Side-chain replacements in a nanobody designed against an ASCH domain-containing protein

Target, an ASCH domain-containing protein from Clostridium (possibly one domain of it): MLHEMKLRSEEFSSVKYNNKIMEVRLNDEKRRKINVGDKIIFYRLPELTESVLVKVKRIYKFLTFKELYDRFPSSYFGYGNLDIYQILNKIYSIYSPRQEKEKGVVAIMFQVEKYK

Starting nanobody (VHH): EVQLVESGGGLVQAGGSLRLSCAASGFIELFAIEGWYRQAPGKQRVVVASITLFGSTNYPDSVKGRFTISRDNAKNTVYLQMNSLKPEDTAVYYCAKKGLNPNSPTHWGQGTQVTVSS

Here is the predicted structure of the unmutated complex.
């Protein structure tokens, strides 16, 4: 029900300041355990001294990152001015095409937890 | 209210070891982040170890391999094992804990002095 995910500092800032509502990962064993209605704590890399709690709203699965990033506005990912090729260059610096082929990819749409 | 009490500080020779403890009093709460910070005279307080609710840890390069954070949930206590201590590790060491609620303030201990002599 509650999951940990780590974000690079720029991605973490995008959640807080650039209205990022969607996180992209390989559809690996850890991601397959995440369900709609679950919660995720995002921790800011590298220090792990900042966090944000979110609720999973939707989960979308695709065969490739290109198919995924073509489906949604770049603003959902916090990429205001990047084109598809710039975005793919970023994600392929993290994941290989072989990993993509073996596991597929997932977009996790989330909402930052509000409280009183 | 969460109260944090550090212990285990003191004077130690360079190359020695110390183990710091930070006990939380009176509360059973899940912490999203627990950590150790230090402040040398005239310097800013900086993180030297952090541990997440799920047990992921991080250390700055200055202490990586020498310091180890650990947690005993049954005792509501977090530890810092400091090995191969150097004079530049001399500082007041603080533990800090932050709850799951993003608006809750970070809770700080009062600090424990660590002095490393050459």
């Amino acid at each position: 029900m509650l999951h940990e995910m780590k974000l690079r500092s720029e991605e973490f800032s995008s959640v807080k300041y650039n209205n990022k509502i969607m996180e992209v990962r390989l559809n690996d064993e850890k991601r397959r355990k995440i369900n709609v209605g679950d919660k995720i704590i995002f921790y800011r890399l590298p220090e792990l001294t900042e966090s944000v709690l979110v609720k999973v709203k939707r989960i979308y699965k695709f065969l490739t990152f290109k198919e995924l990033y073509d489906r949604f506005p770049s603003s959902y990912f916090g990429y205001g001015n990047l084109d598809i090729y710039q975005i793919l260059n970023k994600i392929y610096s993290i994941y290989s095409p072989r990993q993509e082929k073996e596991k597929g990819v997932v977009a996790i749409m989330f909402q930052v937890e509000k409280y009183k | 209210e969460v109260q944090l009490v550090e212990s285990g500080g003191g004077l130690v020779q360079a190359g020695g070891s110390l183990r710091l403890s930070c006990a939380a009093s009176g509360f059973i709460e899940l912490f999203a982040i627990e950590g150790w910070y230090r402040q040398a005279p005239g310097k800013q307080r900086v993180v030297v170890a952090s541990i997440t609710l799920f047990g992921s840890t991080n250390y700055p390069d200055s202490v990586k391999g020498r310091f180890t954070i650990s947690r005993d949930n049954a005792k509501n206590t977090v530890y810092l094992q400091m090995n191969s201590l150097k004079p530049e590790d001399t500082a007041v060491y603080y533990c800090a804990k932050k709850g799951l609620n993003p608006n809750s303030p970070t809770h700080w201990g009062q600090g424990t002095q660590v002095t490393v002599s050459s």

The site combined target strand residues, including L2 to E4, K6, I41 and Y43, with the P46 to T49 loop and the C-terminal region around Y115. Numbering is sequential along each chain and follows no antibody scheme. Every statement about binding was drawn from computed structures, and neither structures nor outcomes were measured.

In the starting model, binder A32 and I33 of CDR1 lay against target Y43, and framework residue V47 touched the target loop. CDR2 supplied most of the hydrogen bonds, through S50, T52, S56, N58 and the backbone of L53. In CDR3, L100 met target I41, while N101, P102 and N103 gathered around target Y115. Each step was made from, and compared with, the best design so far, called the reference.

Step 1 combined S50G, L100Y and P102S, and came out far behind the starting design in the prediction. Without its hydroxyl, binder position 50 lost a hydrogen bond to the backbone of target E47. Binder Y100 kept target I41 and also reached target L53, but S102 gave up the contact with target Y115. The pose shifted, and binder V47 left target T49, while the hydrogen bonds from binder S56 to target E4 and from binder N58 to target P46 disappeared. The loss could not be assigned to one replacement.

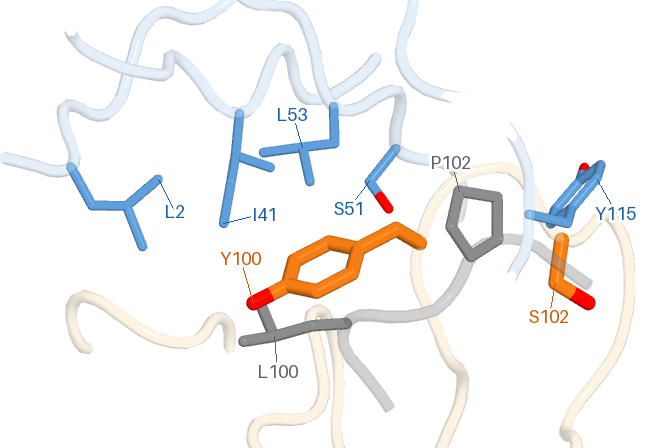
Binder L100Y and P102S near target I41, L53 and Y115, with old side chains in gray, new ones in orange and target residues in blue. Throughout, dashed lines are the polar contacts of just the one model drawn; the description keeps to bonds found in a majority of the models.

In step 2, T52Y, F54W and N103W greatly reduced predicted binding. In the reference, binder T52 hydrogen-bonded to target E4 and rested against Y43 and L48, while binder F54 covered target L2, H3 and E4. The variant could not be placed on the target with confidence, so its contacts were unknown. All three side chains grew, which made crowding a plausible cause.

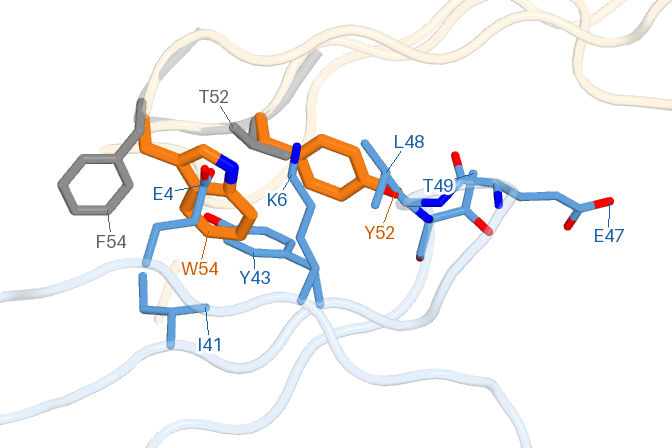
Binder F54W and T52Y laid onto the reference pose, beside target E4, K6, Y43 and L48.

Step 3 made the single replacement P102A and fell far behind in the prediction. Binder P102 had touched target Y115, and with alanine there was no reliable model of the complex. Proline restricts the backbone as well as offering a nonpolar ring, so the replacement may have cost both a contact and the shape of CDR3.

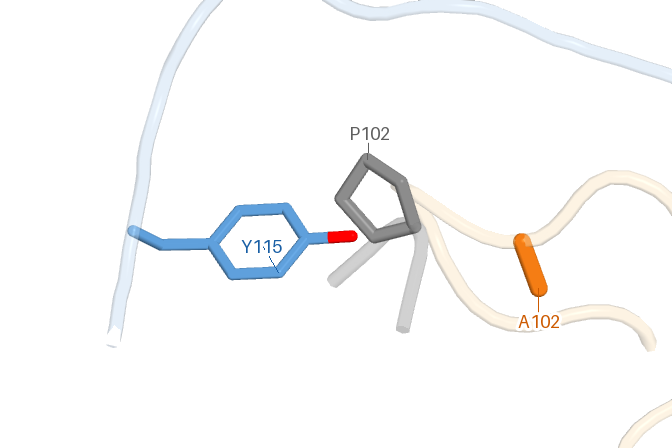
Binder P102A superimposed on the reference pose, next to target Y115.

Predicted binding was also much reduced in step 4, which introduced I33T, F54G and P102V. Binder I33 had spanned target Y43, T49, E50 and S51. Threonine is smaller and more polar, and glycine at 54 removed the ring that had covered the target's first strand. No dependable pose emerged. Loss of nonpolar surface was a reasonable explanation, although the three effects were not separated.

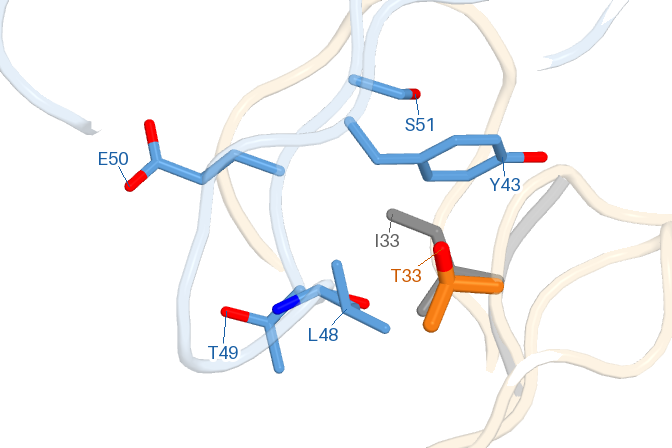
Binder I33T laid onto the reference pose, among target Y43, L48, T49, E50 and S51.

Step 5, N58L, came out far behind in the prediction. Leucine lay against target P46, E47 and L48 as asparagine had, but could not form its hydrogen bond to the P46 backbone. Binder F54 gained contacts with target I41 and Y43, which evidently did not compensate. The missing bond may have contributed, but this result alone did not show that it was indispensable.

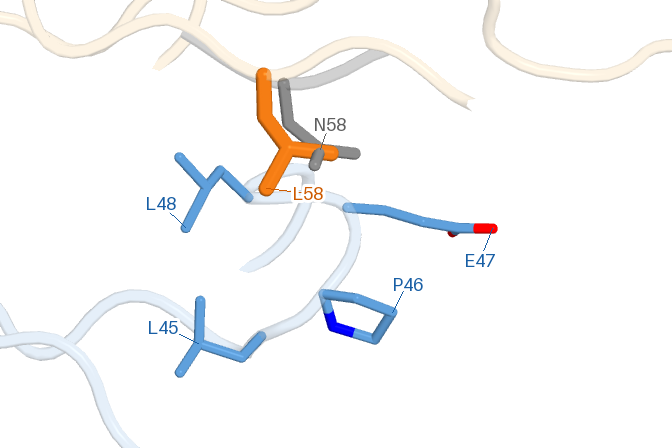
Binder N58L beside target L45, P46, E47 and L48.

With T52I, L53T and N103L in step 6, predicted binding dropped sharply. Isoleucine branches like threonine but lacks the hydroxyl that suited target E4. Binder L53 had bonded to target Y43 through its backbone, which threonine could in principle also do, and binder N103 had touched target Y115. The placement of the variant was too uncertain to tell which contacts survived.

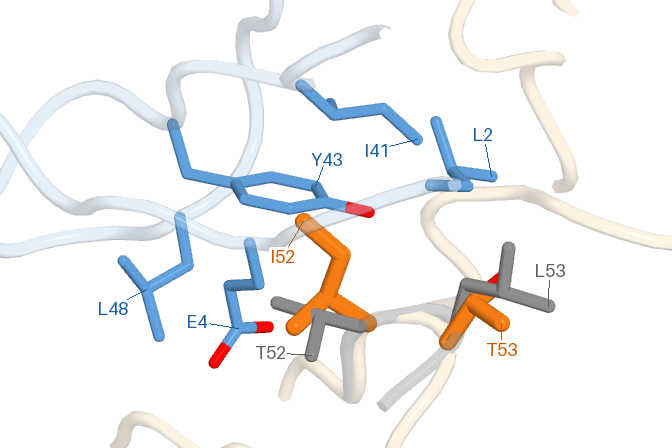
Binder T52I and L53T overlaid on the reference pose, with target L2, E4, I41, Y43 and L48.

Step 7 changed position 52 alone, as T52N, and predicted binding was again greatly reduced. Asparagine can donate hydrogen bonds, yet the complex could no longer be modelled with confidence. Polarity alone thus seemed insufficient. Threonine probably fitted because it held a hydroxyl toward target E4 and a methyl group near target Y43 and L48 within one compact side chain.

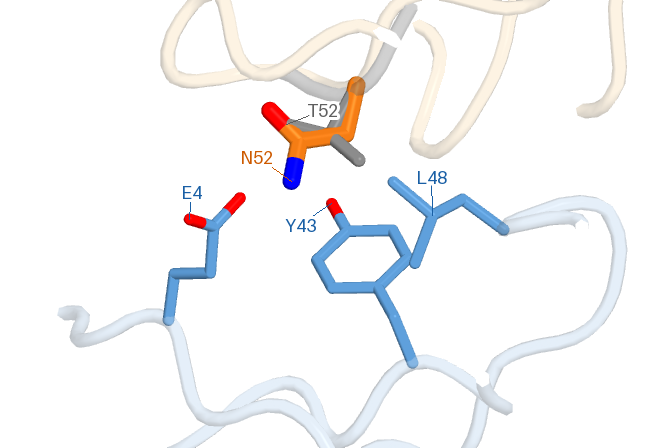
Binder T52N laid onto the reference pose, near target E4, Y43 and L48.

In step 8, N58K left the design far behind the reference in the prediction. A lysine near target E47 might have been expected to form a salt bridge, but no trustworthy pose was found. Binder N58 had engaged the backbone and surface of the target loop, and a long, flexible, charged side chain may have been poorly suited to lying there.

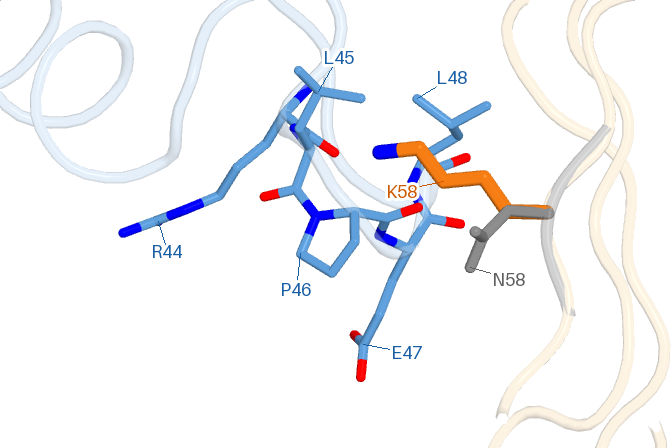
Binder N58K superimposed on the reference pose, along target R44 to L48.

Step 9 introduced S50W, with a large reduction in predicted binding. The small serine had approached closely enough to hydrogen-bond to the backbone of target E47. Tryptophan removed that hydroxyl and probably needed more room than the target loop allowed, although the variant's pose was too doubtful to confirm a clash.

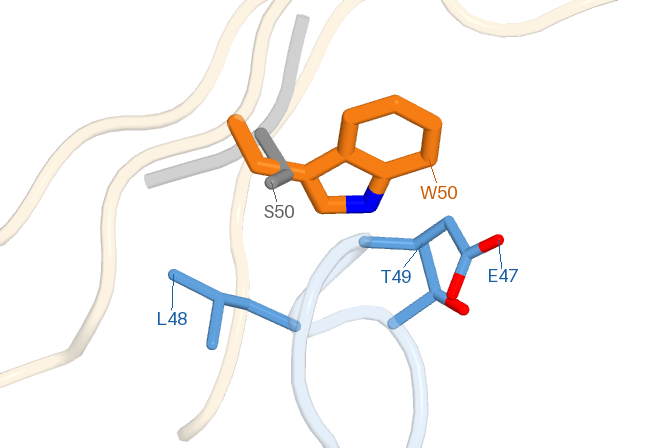
Binder S50W with target E47, L48 and T49.

Step 10, P102L, also finished far behind in the prediction. Leucine kept the position nonpolar, but no convincing arrangement replaced the one in which proline had met target Y115. Since a smaller and a larger side chain had both fared badly, the loop as it then stood may have depended on the backbone restraint of proline.

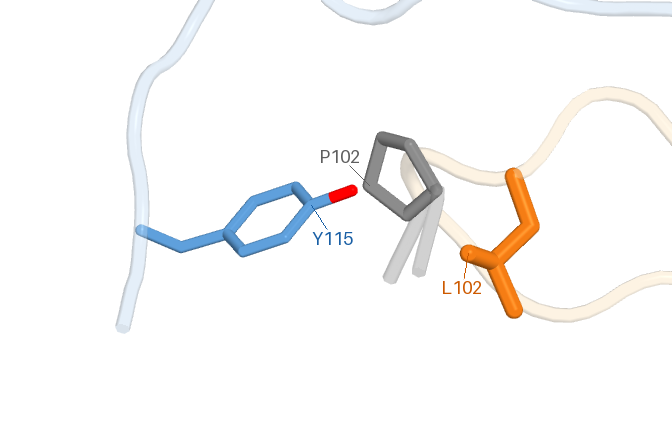
Binder P102L laid onto the reference pose, beside target Y115.

In step 11, P102V was made by itself, and predicted binding was greatly reduced. Valine is branched close to the backbone and limits its motion, though differently from proline. The model gave no secure pose, suggesting that in the starting sequence valine could not stand in for proline beside target Y115.

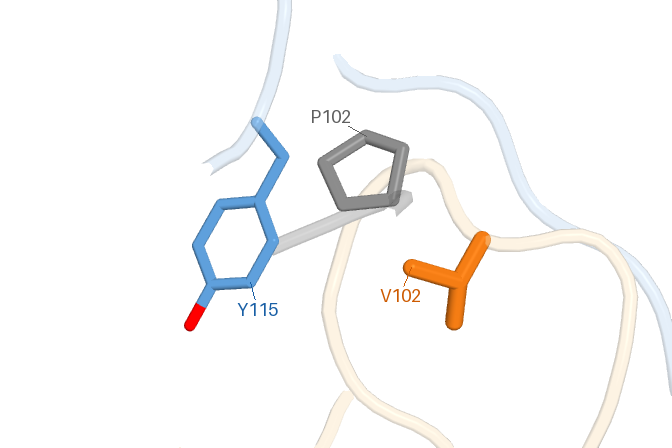
Binder P102V with target Y115.

Step 12 brought together A32I, T52E and N103V and came out far behind in the prediction. The new contacts could not be established. Judged from the reference, glutamate at binder position 52 would have put a negative charge where threonine had bonded to the acidic target E4. Isoleucine at 32 might also have crowded the backbone hydrogen bond to target Y43, while the effect of valine near target Y115 was unclear.

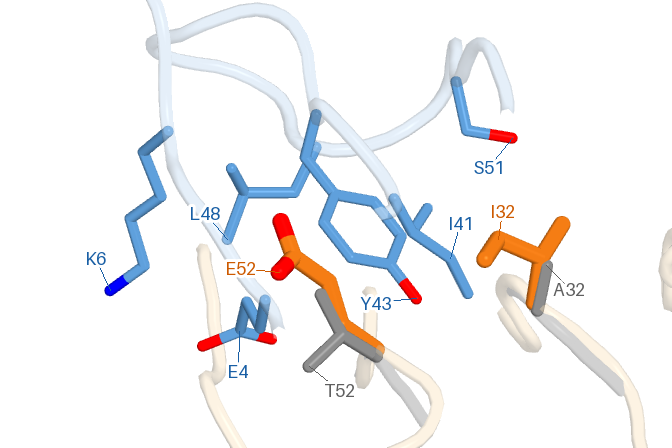
Binder T52E and A32I overlaid on the reference pose, near target E4, K6, I41 and Y43.

In step 13, A32R, F54D and N58E strongly reduced predicted binding. Three neutral interface residues became charged, and the binder had no well-defined position on the target. In the reference pose, D54 would have faced target E4 and E58 would have lain near target E47, so repulsion was a likely contributor. Arginine also added considerable bulk where alanine had approached target Y43.

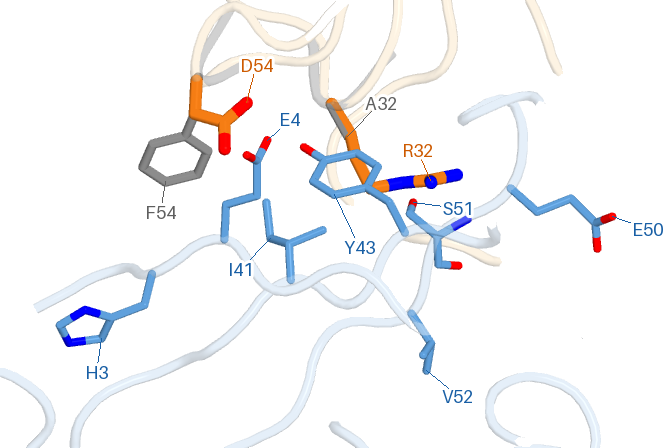
Binder F54D and A32R laid onto the reference pose, with target H3, E4, I41, Y43 and E50.

Step 14 made the replacement N101Y and came out ahead in the prediction. Asparagine had touched only target Y115, whereas tyrosine reached target L53, K114 and Y115. Its ring probably suited this patch, where a leucine, the aliphatic part of a lysine and another tyrosine all offered nonpolar surface. Binder N103 also gained a hydrogen bond to the backbone of target Y115. N101Y was carried forward, and this variant replaced the starting design as the reference.

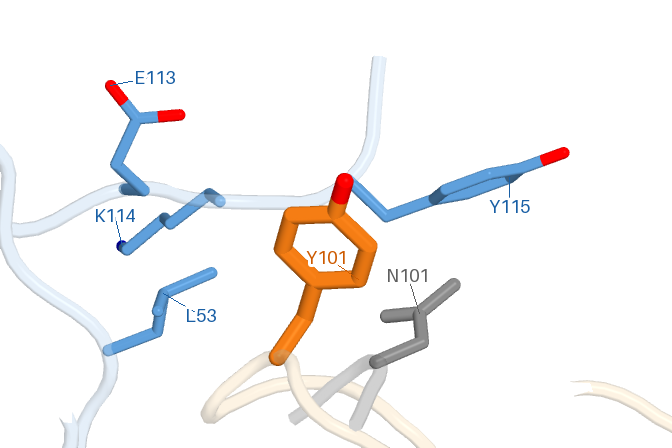
Binder N101Y among target L53, E113, K114 and Y115.

Step 15 added L30I, N58Y and P102V to that reference, and predicted binding was greatly improved. Binder position 30 made no lasting target contact before or after. Binder Y58 lay along target P46, E47 and L48 without the hydrogen bond to P46, so that bond was dispensable here, perhaps because a flat ring covered the loop better than leucine had. Binder P102 had touched target E113 in the reference, whereas V102 reached target K16, V52, V112 and K114, whose valines and lysine stems plausibly suited a small nonpolar side chain.

The same P102V replacement had greatly reduced predicted binding in step 11, so its effect appeared to depend on the surrounding sequence. One possibility was that Y101 had repositioned CDR3 and brought the new patch within reach. No variant separated the three replacements in this background, so none could be given the credit alone. All three were carried forward in the new reference.

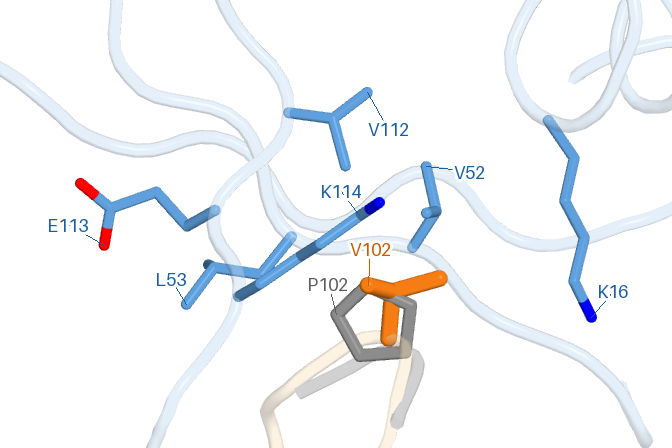
Binder P102V near target K16, V52, V112, E113 and K114.

Step 16 combined S50Y, S56T and Y101V and fell far behind that reference in the prediction. No reliable pose remained. Tyrosine put a large ring where binder S50 had bonded to the target E47 backbone, recalling S50W. Threonine at 56 kept a hydroxyl but added a methyl group near target E4 and K6, and valine at 101 was probably too short to span target L53, E113, K114 and Y115 as tyrosine had. Any of these could have contributed, and none was kept.

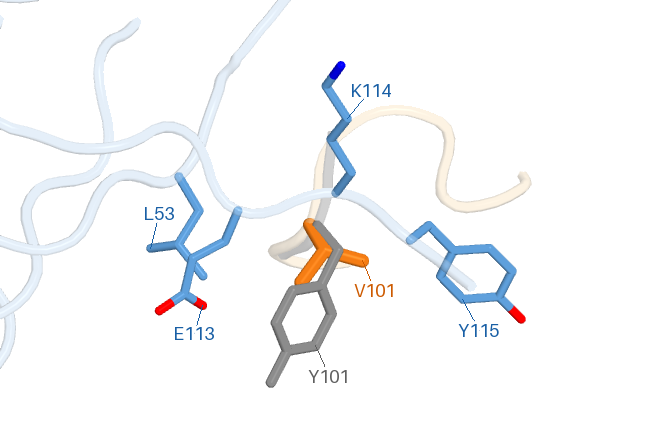
Binder Y101V laid onto the reference pose, beside target L53, E113, K114 and Y115.

The best design overall was that of step 15, carrying L30I, N58Y, N101Y and P102V. It came out far ahead of the start in the prediction, with a confidently modelled interface.

Final nanobody: EVQLVESGGGLVQAGGSLRLSCAASGFIEIFAIEGWYRQAPGKQRVVVASITLFGSTYYPDSVKGRFTISRDNAKNTVYLQMNSLKPEDTAVYYCAKKGLYVNSPTHWGQGTQVTVSS

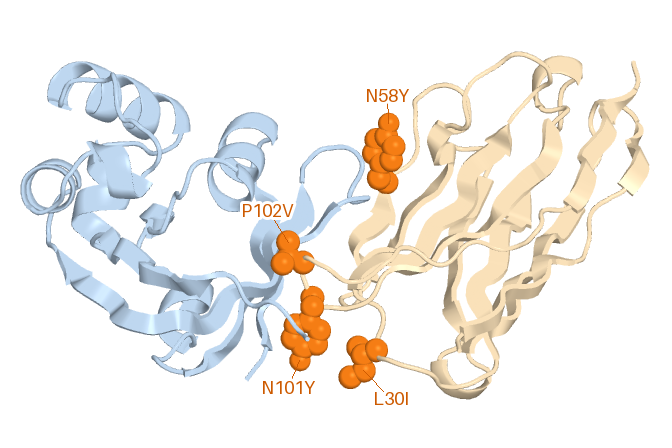
The whole final complex, with the target in pale blue, the binder in pale orange and side chains that differ from the start as orange spheres.

Taken together, the predictions favored a binder with small hydroxyl-bearing side chains in CDR2: S50 for the target E47 backbone, T52 for target E4, and S56 for target E4 and K6. Single replacements supported this at 50 and 52, whereas 56 was changed only in combination. Around them, the best model retained backbone hydrogen bonds from binder A32 and L53 to target Y43, nonpolar I33 and V47 against the target loop, and aromatic F54 over the first strand, with Y58 lying along target P46 to L48.

In CDR3, the predictions favored an aromatic side chain at 101 across target L53 and E113 to Y115, with binder N103 bonded to the Y115 backbone. Valine at 102, against target K16, V52, V112 and K114, was favored only in the company of Y101, Y58 and I30, and every replacement of that proline in the starting sequence fared badly. The predictions disfavored bulk at binder position 50, every tested departure from T52, and leucine or lysine at 58, as well as combinations that stripped nonpolar surface from 33 and 54 or placed acidic side chains near target E4 and E47.